# Mutating a minibinder against ribosomal protein bS6

An arginine stood out at this site, carrying its positive charge on a strand just ahead of a run of hydrophobic residues. The target was small ribosomal subunit protein bS6 from Candidatus Tremblaya phenacola, and the binder was a 65-residue miniprotein.

Target: MNHYEIVYLMDAVNNKESASFFRELSGTVLSVGGLVHRYESWGKHILSYVIKNTPTAYYYCMNIECSCDSLIKINTKLKQNRTLLRFLIVKRKYKPTCKSVFIKALEKDNPSQDQKE

Starting binder: GEYIEVEFELDDNGEIIEAIANLEEDQAEDFRKFLELMKEKFKGLSYEEKFEYLVKFIFQGKPPQ

Predicted complex (target, then binder):
């Protein structure tokens, strides 16, 4: 059993589809004997480049535990969803213990150009 | 643009062991160059810091500094 961190982006106008996809993806993870350890909505963010004429997207992060063989089915589910703009799956050593660092980084980039310390 | 899966690795020493992303061909080439440049910096970074770079590159399309 390995730990994976999955980030995926969905079109902002399809919030009902994001809830439906979360249930489908979670169901797939459970069906292969895996576990879902954390699910985060990272909110809507501006993209550095436009994907499918969409300048913004809703970011989600799901942390799962499953076998490497089972990851193929999860990858297939991600590929089949037509409202998914992009995804990333990364293997990690430990399950998550707190909010992801990426949410904090996105918030930092949004405030403006001259925040700093 | 064609959808291409890129596989890379991230290990316990902070090297990338395994990851999958859907990238266009030119972005995949840039991503491999990014990993080469970051090789030494990644050794000094936590998993969360490396993950931040990966997410920013994959979803923002911006090579790290």
């Amino acid at each position: 059993m390995n730990h994976y961190e999955i980030v995926y982006l969905m079109d902002a106008v399809n919030n009902k589809e994001s809830a439906s996809f979360f249930r489908e993806l979670s169901g797939t993870v459970l069906s292969v004997g895996g576990l879902v350890h954390r699910y985060e909505s990272w909110g809507k963010h501006i993209l550095s480049y436009v994907i499918k004429n969409t300048p913004t997207a809703y970011y989600y992060c799901m942390n799962i535990e499953c076998s490497c063989d089972s990851l193929i089915k999860i990858n297939t589910k991600l590929k089949q969803n037509r409202t998914l703009l992009r995804f990333l799956i990364v293997k990690r050593k430990y399950k998550p213990t707190c909010k992801s660092v990426f949410i904090k980084a996105l918030e930092k980039d949004n405030p403006s150009q001259d925040q700093k310390e | 643009g064609e959808y291409i899966e890129v596989e890379f690795e991230l290990d316990d020493n902070g090297e990338i062991i395994e990851a999958i992303a859907n990238l266009e061909e030119d972005q995949a080439e840039d991503f491999r160059k990014f990993l080469e440049l970051m090789k030494e910096k990644f050794k000094g970074l936590s998993y969360e810091e490396k993950f931040e770079y990966l997410v920013k590159f994959i979803f923002q399309g911006k090579p790290p500094q």

Nothing here was measured: the structures were computed, and each effect on binding reflects how a predicted interface was rated.

The binder's second strand initially paired with target F87 through K91, while its second helix lay across target V7, L88 and V90. Each new design was compared with the working design, the best so far, and replaced it only if rated higher. Mutations always refer to the binder.

## D12Q, L23Y and Y47E

This design was predicted to bind worse than the start. Binder Y47 had hydrogen-bonded to target E5 and packed against V90 and R92, whereas D12 and L23 contributed little. No reliable pose emerged, but exchanging that ring for an acid near another acid plausibly hurt.

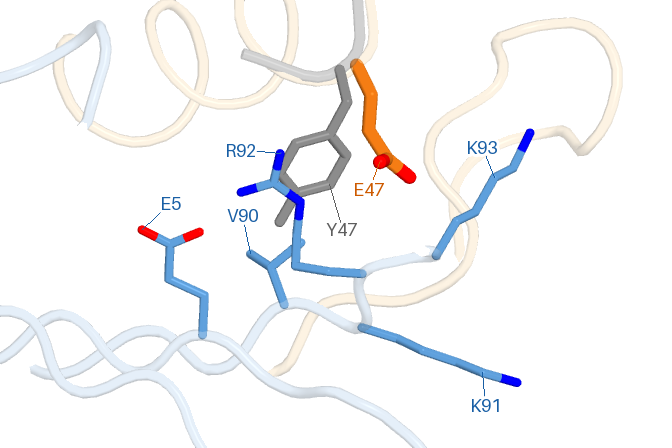
Y47E near target E5, V90 and R92, with the old side chain gray, the new one orange and target residues blue. Throughout, dashed lines are the polar contacts of just the one model drawn; only those that persist from model to model count as bonds in the text.

## F8M, Y47R and L54K

Weaker binding was expected here too. Binder Y47 and L54 had both covered target V90, while F8 had no consistent contact. The new placement was uncertain, though two positive charges seemed poor company for a valine beside target R92.

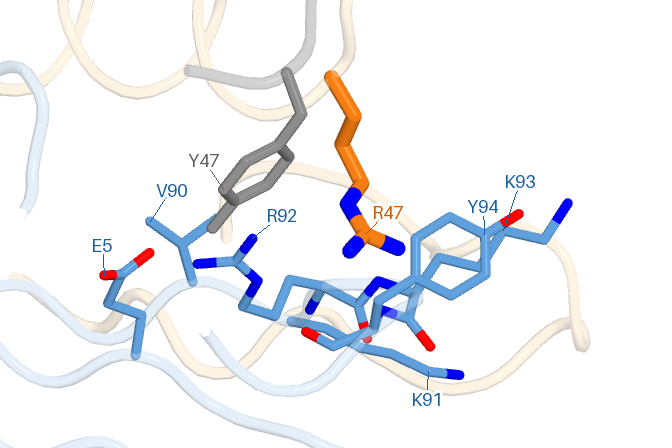
Y47R, laid onto the earlier pose, near target E5, V90 and R92.

## E5R, L10E and V55E

These mutations were predicted to make binding worse, and gave no dependable pose. Binder E5 had paired with target N75 and K79, V55 had touched target F102, and L10 had no stable contact. Arginine may have repelled the lysine, or glutamate may have resisted burial in a greasy patch.

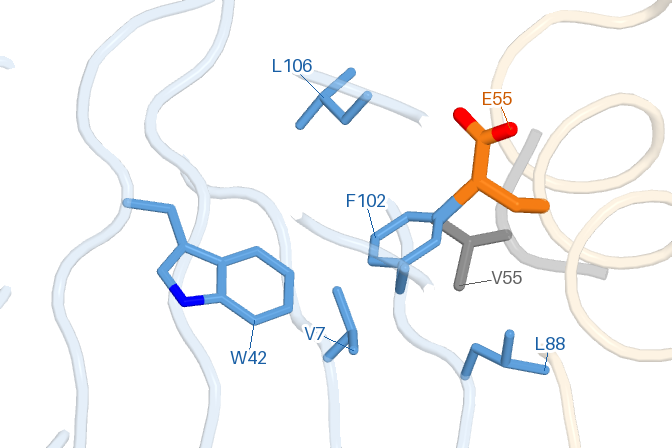
V55E among target V7, W42, L88 and F102.

## Y3E, N22M and E48K

A much weaker binder was expected. Binder N22 had hydrogen-bonded to the target F87 backbone, E48 had formed a salt bridge with target R92, and Y3 had grazed target K79. Charge reversal beside R92 was one suspect, but the complex was too uncertain to tell.

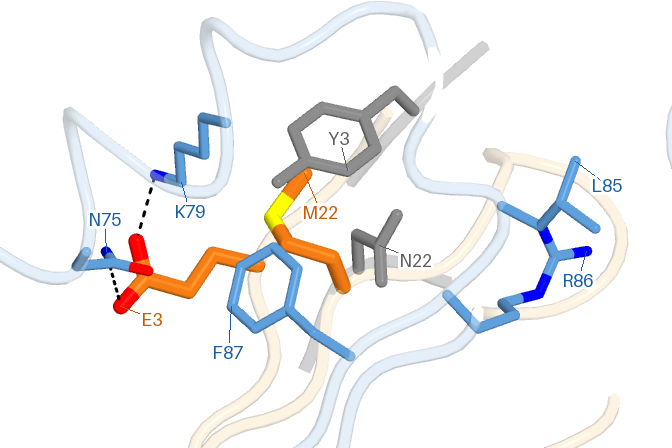
N22M and Y3E near target K79, R86 and F87.

## A19S, L23A and Q27N

This trio was predicted to bind worse, again without a trustworthy pose. Binder A19 had rested on target V90, Q27 had hydrogen-bonded to target R86, and L23 had brushed that arginine. The shorter asparagine possibly fell out of reach, and serine put a polar group by the valine.

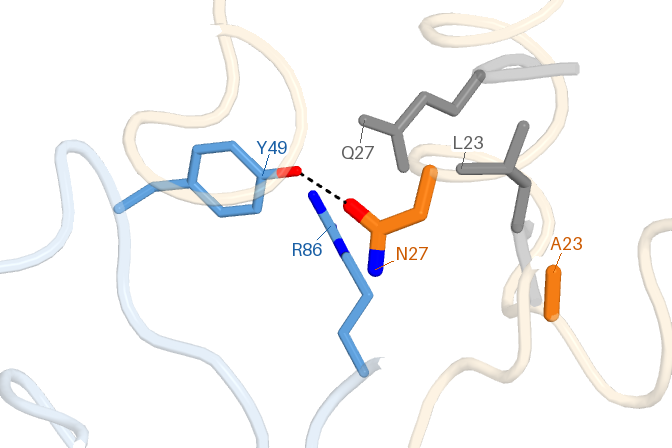
Q27N and L23A near target Y49 and R86.

## E5A, N22Q and E52T

The expectation was again a weaker binder. Alanine could not reproduce binder E5's bonds to target N75 and K79, and glutamine lengthened the side chain against target R86 and F87. Binder E52 had only skimmed target F102. With no clear pose, the cause stayed unresolved.

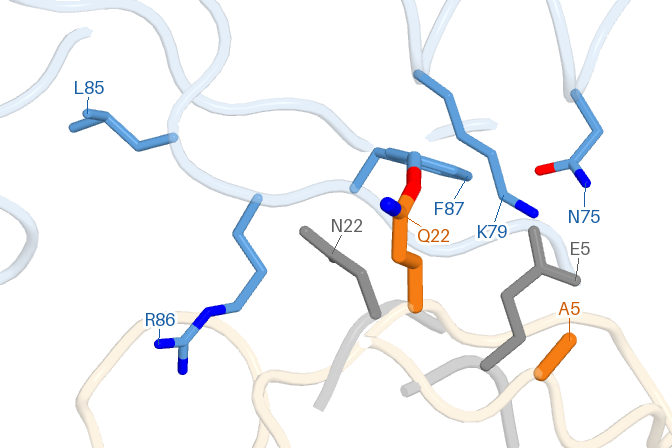
N22Q and E5A near target N75, K79 and F87.

## D12R, A19M and Y47N

Binding was predicted to be worse, and the binder could not be placed reliably. Binder D12 had no regular partner, but A19 and Y47 had both met target V90. Methionine may have crowded that spot, while asparagine offered no aromatic surface.

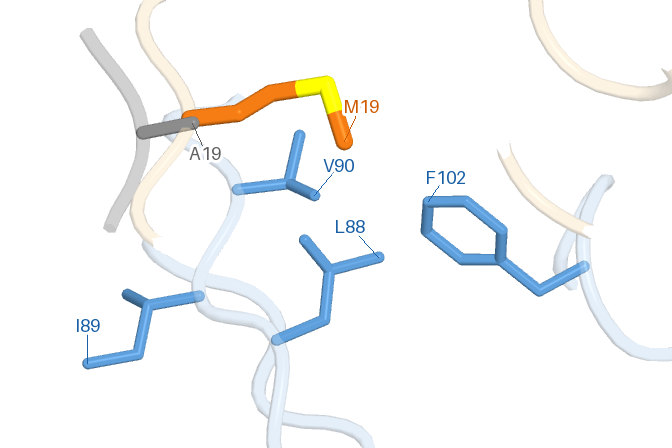
A19M beside target L88, I89 and V90.

## F8L, L10V and E18R

This design was predicted to bind about as well as the start. Binder positions 8 and 10 still had no lasting target contact. Binder R18 kept the backbone hydrogen bond to target K91 and added packing against it, without evident benefit.

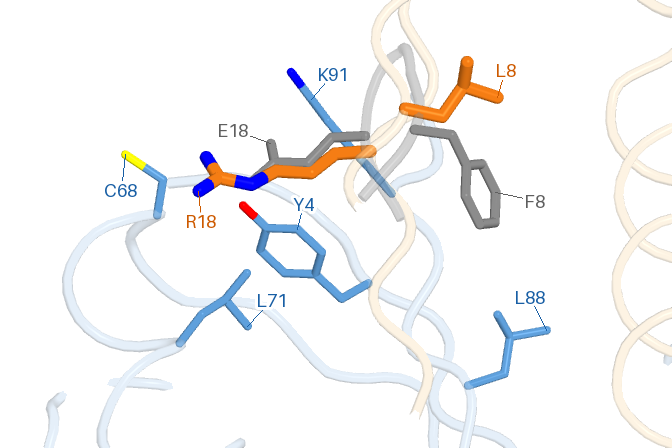
E18R and F8L with target Y4, L71, L88 and K91.

## E5N, L10Q and I58R

No real change in binding was expected. Binder N5 lost the bonds to target N75 and K79, and Q10 stayed uninvolved. Binder R58 still packed on target R86 and L88 and reached the F87 backbone, perhaps offsetting the like charge beside R86. The original design remained in place.

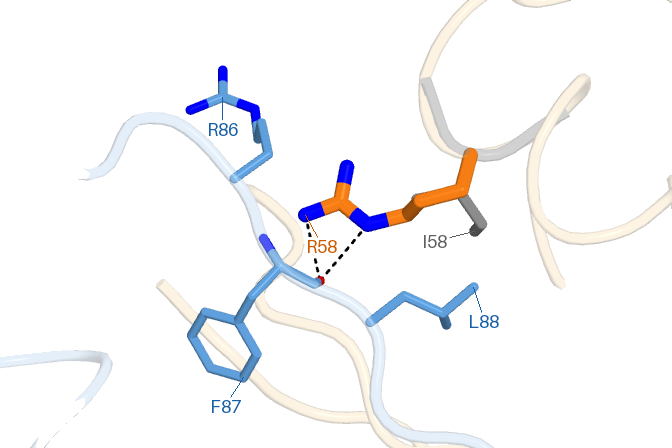
I58R against target R86, F87 and L88.

## E5R, L10I and E48L

These changes were predicted to bind far worse than the start. They removed the acids that had paired with target K79 and R92, while binder position 10 had been uninvolved. No credible pose resulted, but both large drops so far had involved losing binder E48, hinting that its charge mattered.

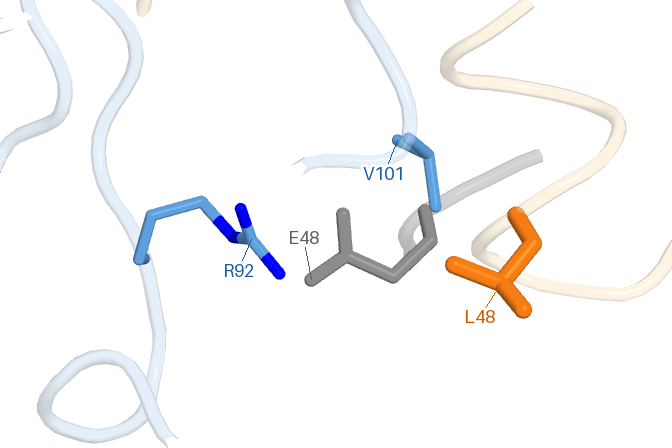
E48L near target R92 and V101.

## E18F, E48D and G61K

This was expected to be a stronger binder, and it became the working design. Binder F18 preserved the backbone bond to target K91 and added packing on K91 and L71. Binder D48 retained the R92 salt bridge, while K61 hardly met target Y49. The ring's new hydrophobic contact was a likely contributor, though not tested alone.

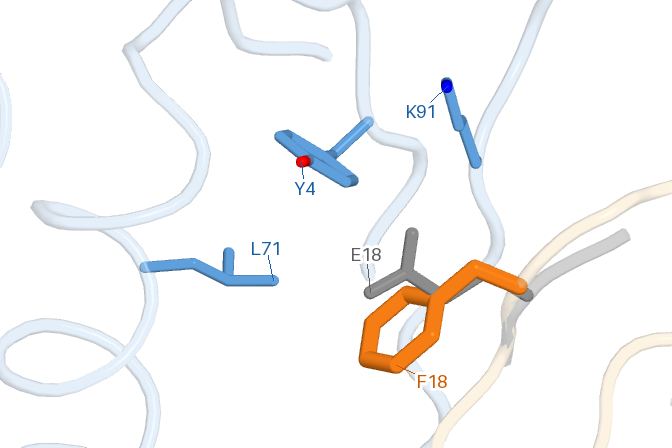
E18F beside target Y4, L71 and K91.

## Y3W, E5F and K62S

The design was predicted to bind worse than the working design. Binder W3 moved onto target R86, giving up tyrosine's packing on K52 and hydrogen bond to the L85 backbone. Binder F5 traded the bond to target N75 for packing on K79 and F87, and S62 lost a faint contact. The new packing apparently did not compensate.

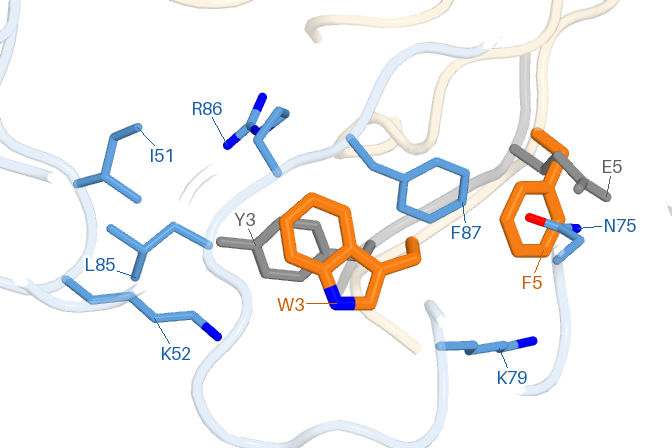
Y3W and E5F near target K52, K79, L85, R86 and F87.

## E5N, N22H and I58L

Predicted binding stayed level. Binder N5 lost the bond to target N75, while H22 kept the strand pairing with target F87 and added contact with K79. Binder L58 still covered target L88 but lost a backbone bond to R86. Gains and losses may have cancelled.

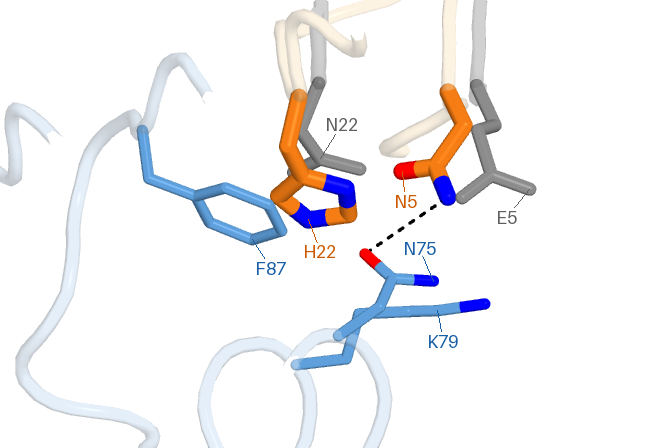
N22H and E5N near target N75, K79 and F87.

## A19G, Q27E and F51L

This combination was predicted to bind better and was carried forward. Binder E27 turned a hydrogen bond with target R86 into a salt bridge, a plausible source of the gain. Binder G19 lost most contact with target V90, and L51 kept target E5 but released V7, W42 and V90. Binder E5 also regained its salt bridge to target K79, so the smaller residues may have let the binder settle differently.

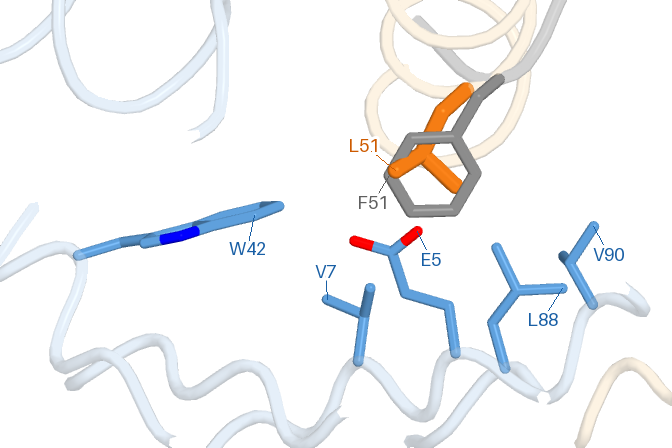
F51L among target E5, V7, W42 and V90.

## N22F, Y47F and Q60E

The result was expected to be neither a stronger nor a weaker binder. Binder F47 lost the hydrogen bond to target E5 but still covered V90 and R92, suggesting the ring mattered more than the hydroxyl. Binder F22 and E60 kept their backbone bonds to target F87 and S48, respectively.

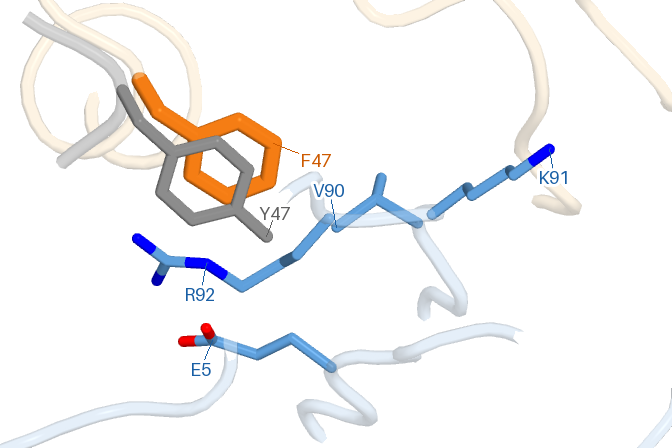
Y47F near target E5, V90 and R92.

## F8L, G19V and L54I

Binding was predicted to be far worse. Binder L8 lost its packing on target L88, I54 lost light contacts with L88 and V90, and V19 only grazed the target strand. The backbone pairing between binder N22 and target F87 also vanished. Since F8L had been tolerated in an earlier combination, the branched residues at 19 and 54 were the likelier culprits.

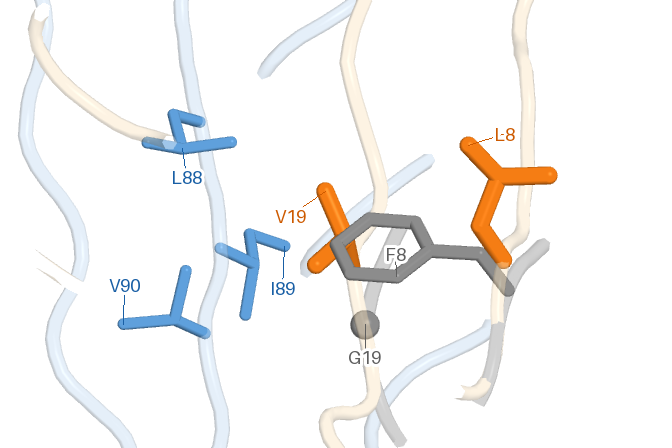
G19V and F8L by target L88, I89 and V90.

## D48E, E52L and K61G

This design was predicted to bind much like the working design. Binder E48 kept the salt bridge to target R92, L52 still packed on target F102, and G61 remained peripheral. Reverting two earlier mutations at no apparent cost pointed to E18F as the source of that earlier gain.

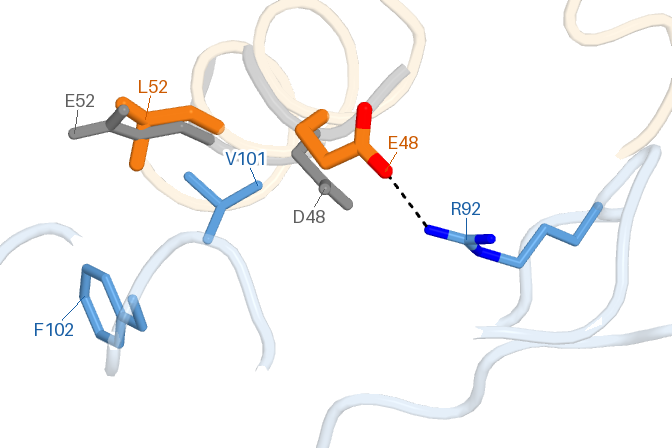
D48E and E52L near target R92, V101 and F102.

## E52M, I58V and Q60E

A stronger binder was expected, and this took over as the working design. Binder M52 stayed on target F102, and V58 kept both the L88 packing and the backbone bond to R86. Binder E60 lost its backbone bond to target S48. Methionine may have suited the aromatic neighbor better than glutamate did, but the contacts did not explain the gain.

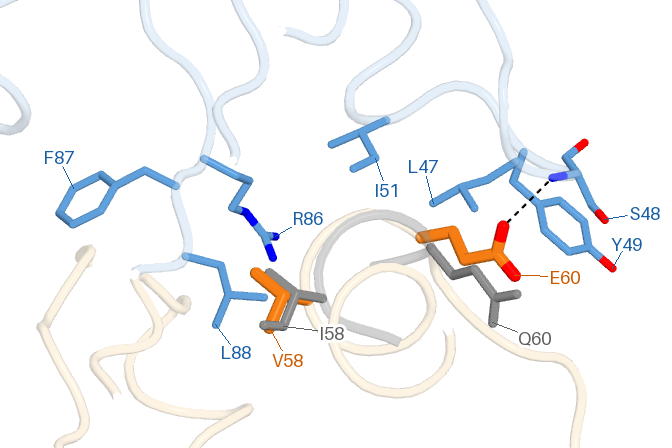
Q60E and I58V near target S48, Y49, R86 and L88.

## F18V, E24Q and V58D

These mutations were predicted to make a much weaker binder. Binder V18 kept the backbone bond to target K91 but lost the packing on Y4, L71 and K91. Binder Q24 gave up a salt bridge to target R86, and D58 formed one while leaving L88. The lost hydrophobic contacts probably outweighed that new pairing.

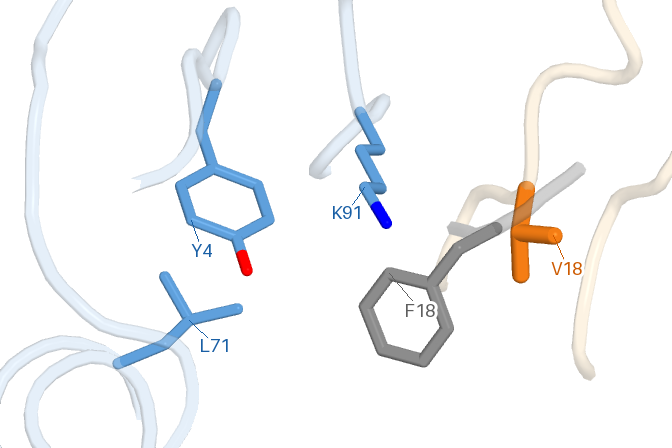
F18V beside target Y4, L71 and K91.

## What the target wants from a binder

The best design carried E18F, A19G, Q27E, E48D, F51L, E52M, I58V, Q60E and G61K. It was predicted to bind far better than the start, with a confidently modelled interface.

Final binder: GEYIEVEFELDDNGEIIFGIANLEEDEAEDFRKFLELMKEKFKGLSYDEKLMYLVKFVFEKKPPQ

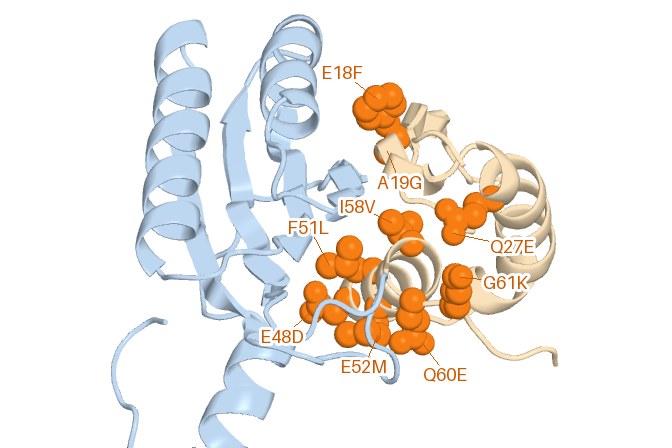
The final complex, with the target pale blue, the binder pale orange and the changed side chains as orange spheres.

The predictions favored a strand whose backbone paired with target F87, I89 and K91 through binder positions 22, 20 and 18. They also favored an aromatic ring at binder 18 against target Y4 and L71, a tiny residue at 19, and another ring at 47 over target V90 and R92. Hydrophobic side chains at binder 55, 58 and 59 covered target V7, L9 and L88, with methionine at 52 on target F102. Binder F59 was never varied.

Acids at binder 24 and 27 suited target R86. An acid at 48 was also favored, although its bridge to target R92 was not evident in the final model. The acid at binder 5, facing target K79, seemed more dispensable.

The predictions argued against polar or charged replacements at binder 47, 54 and 55, bulk at 19, and losing the ring at 18 or the acid at 48. Because mutations always came in groups, these preferences remained inferences.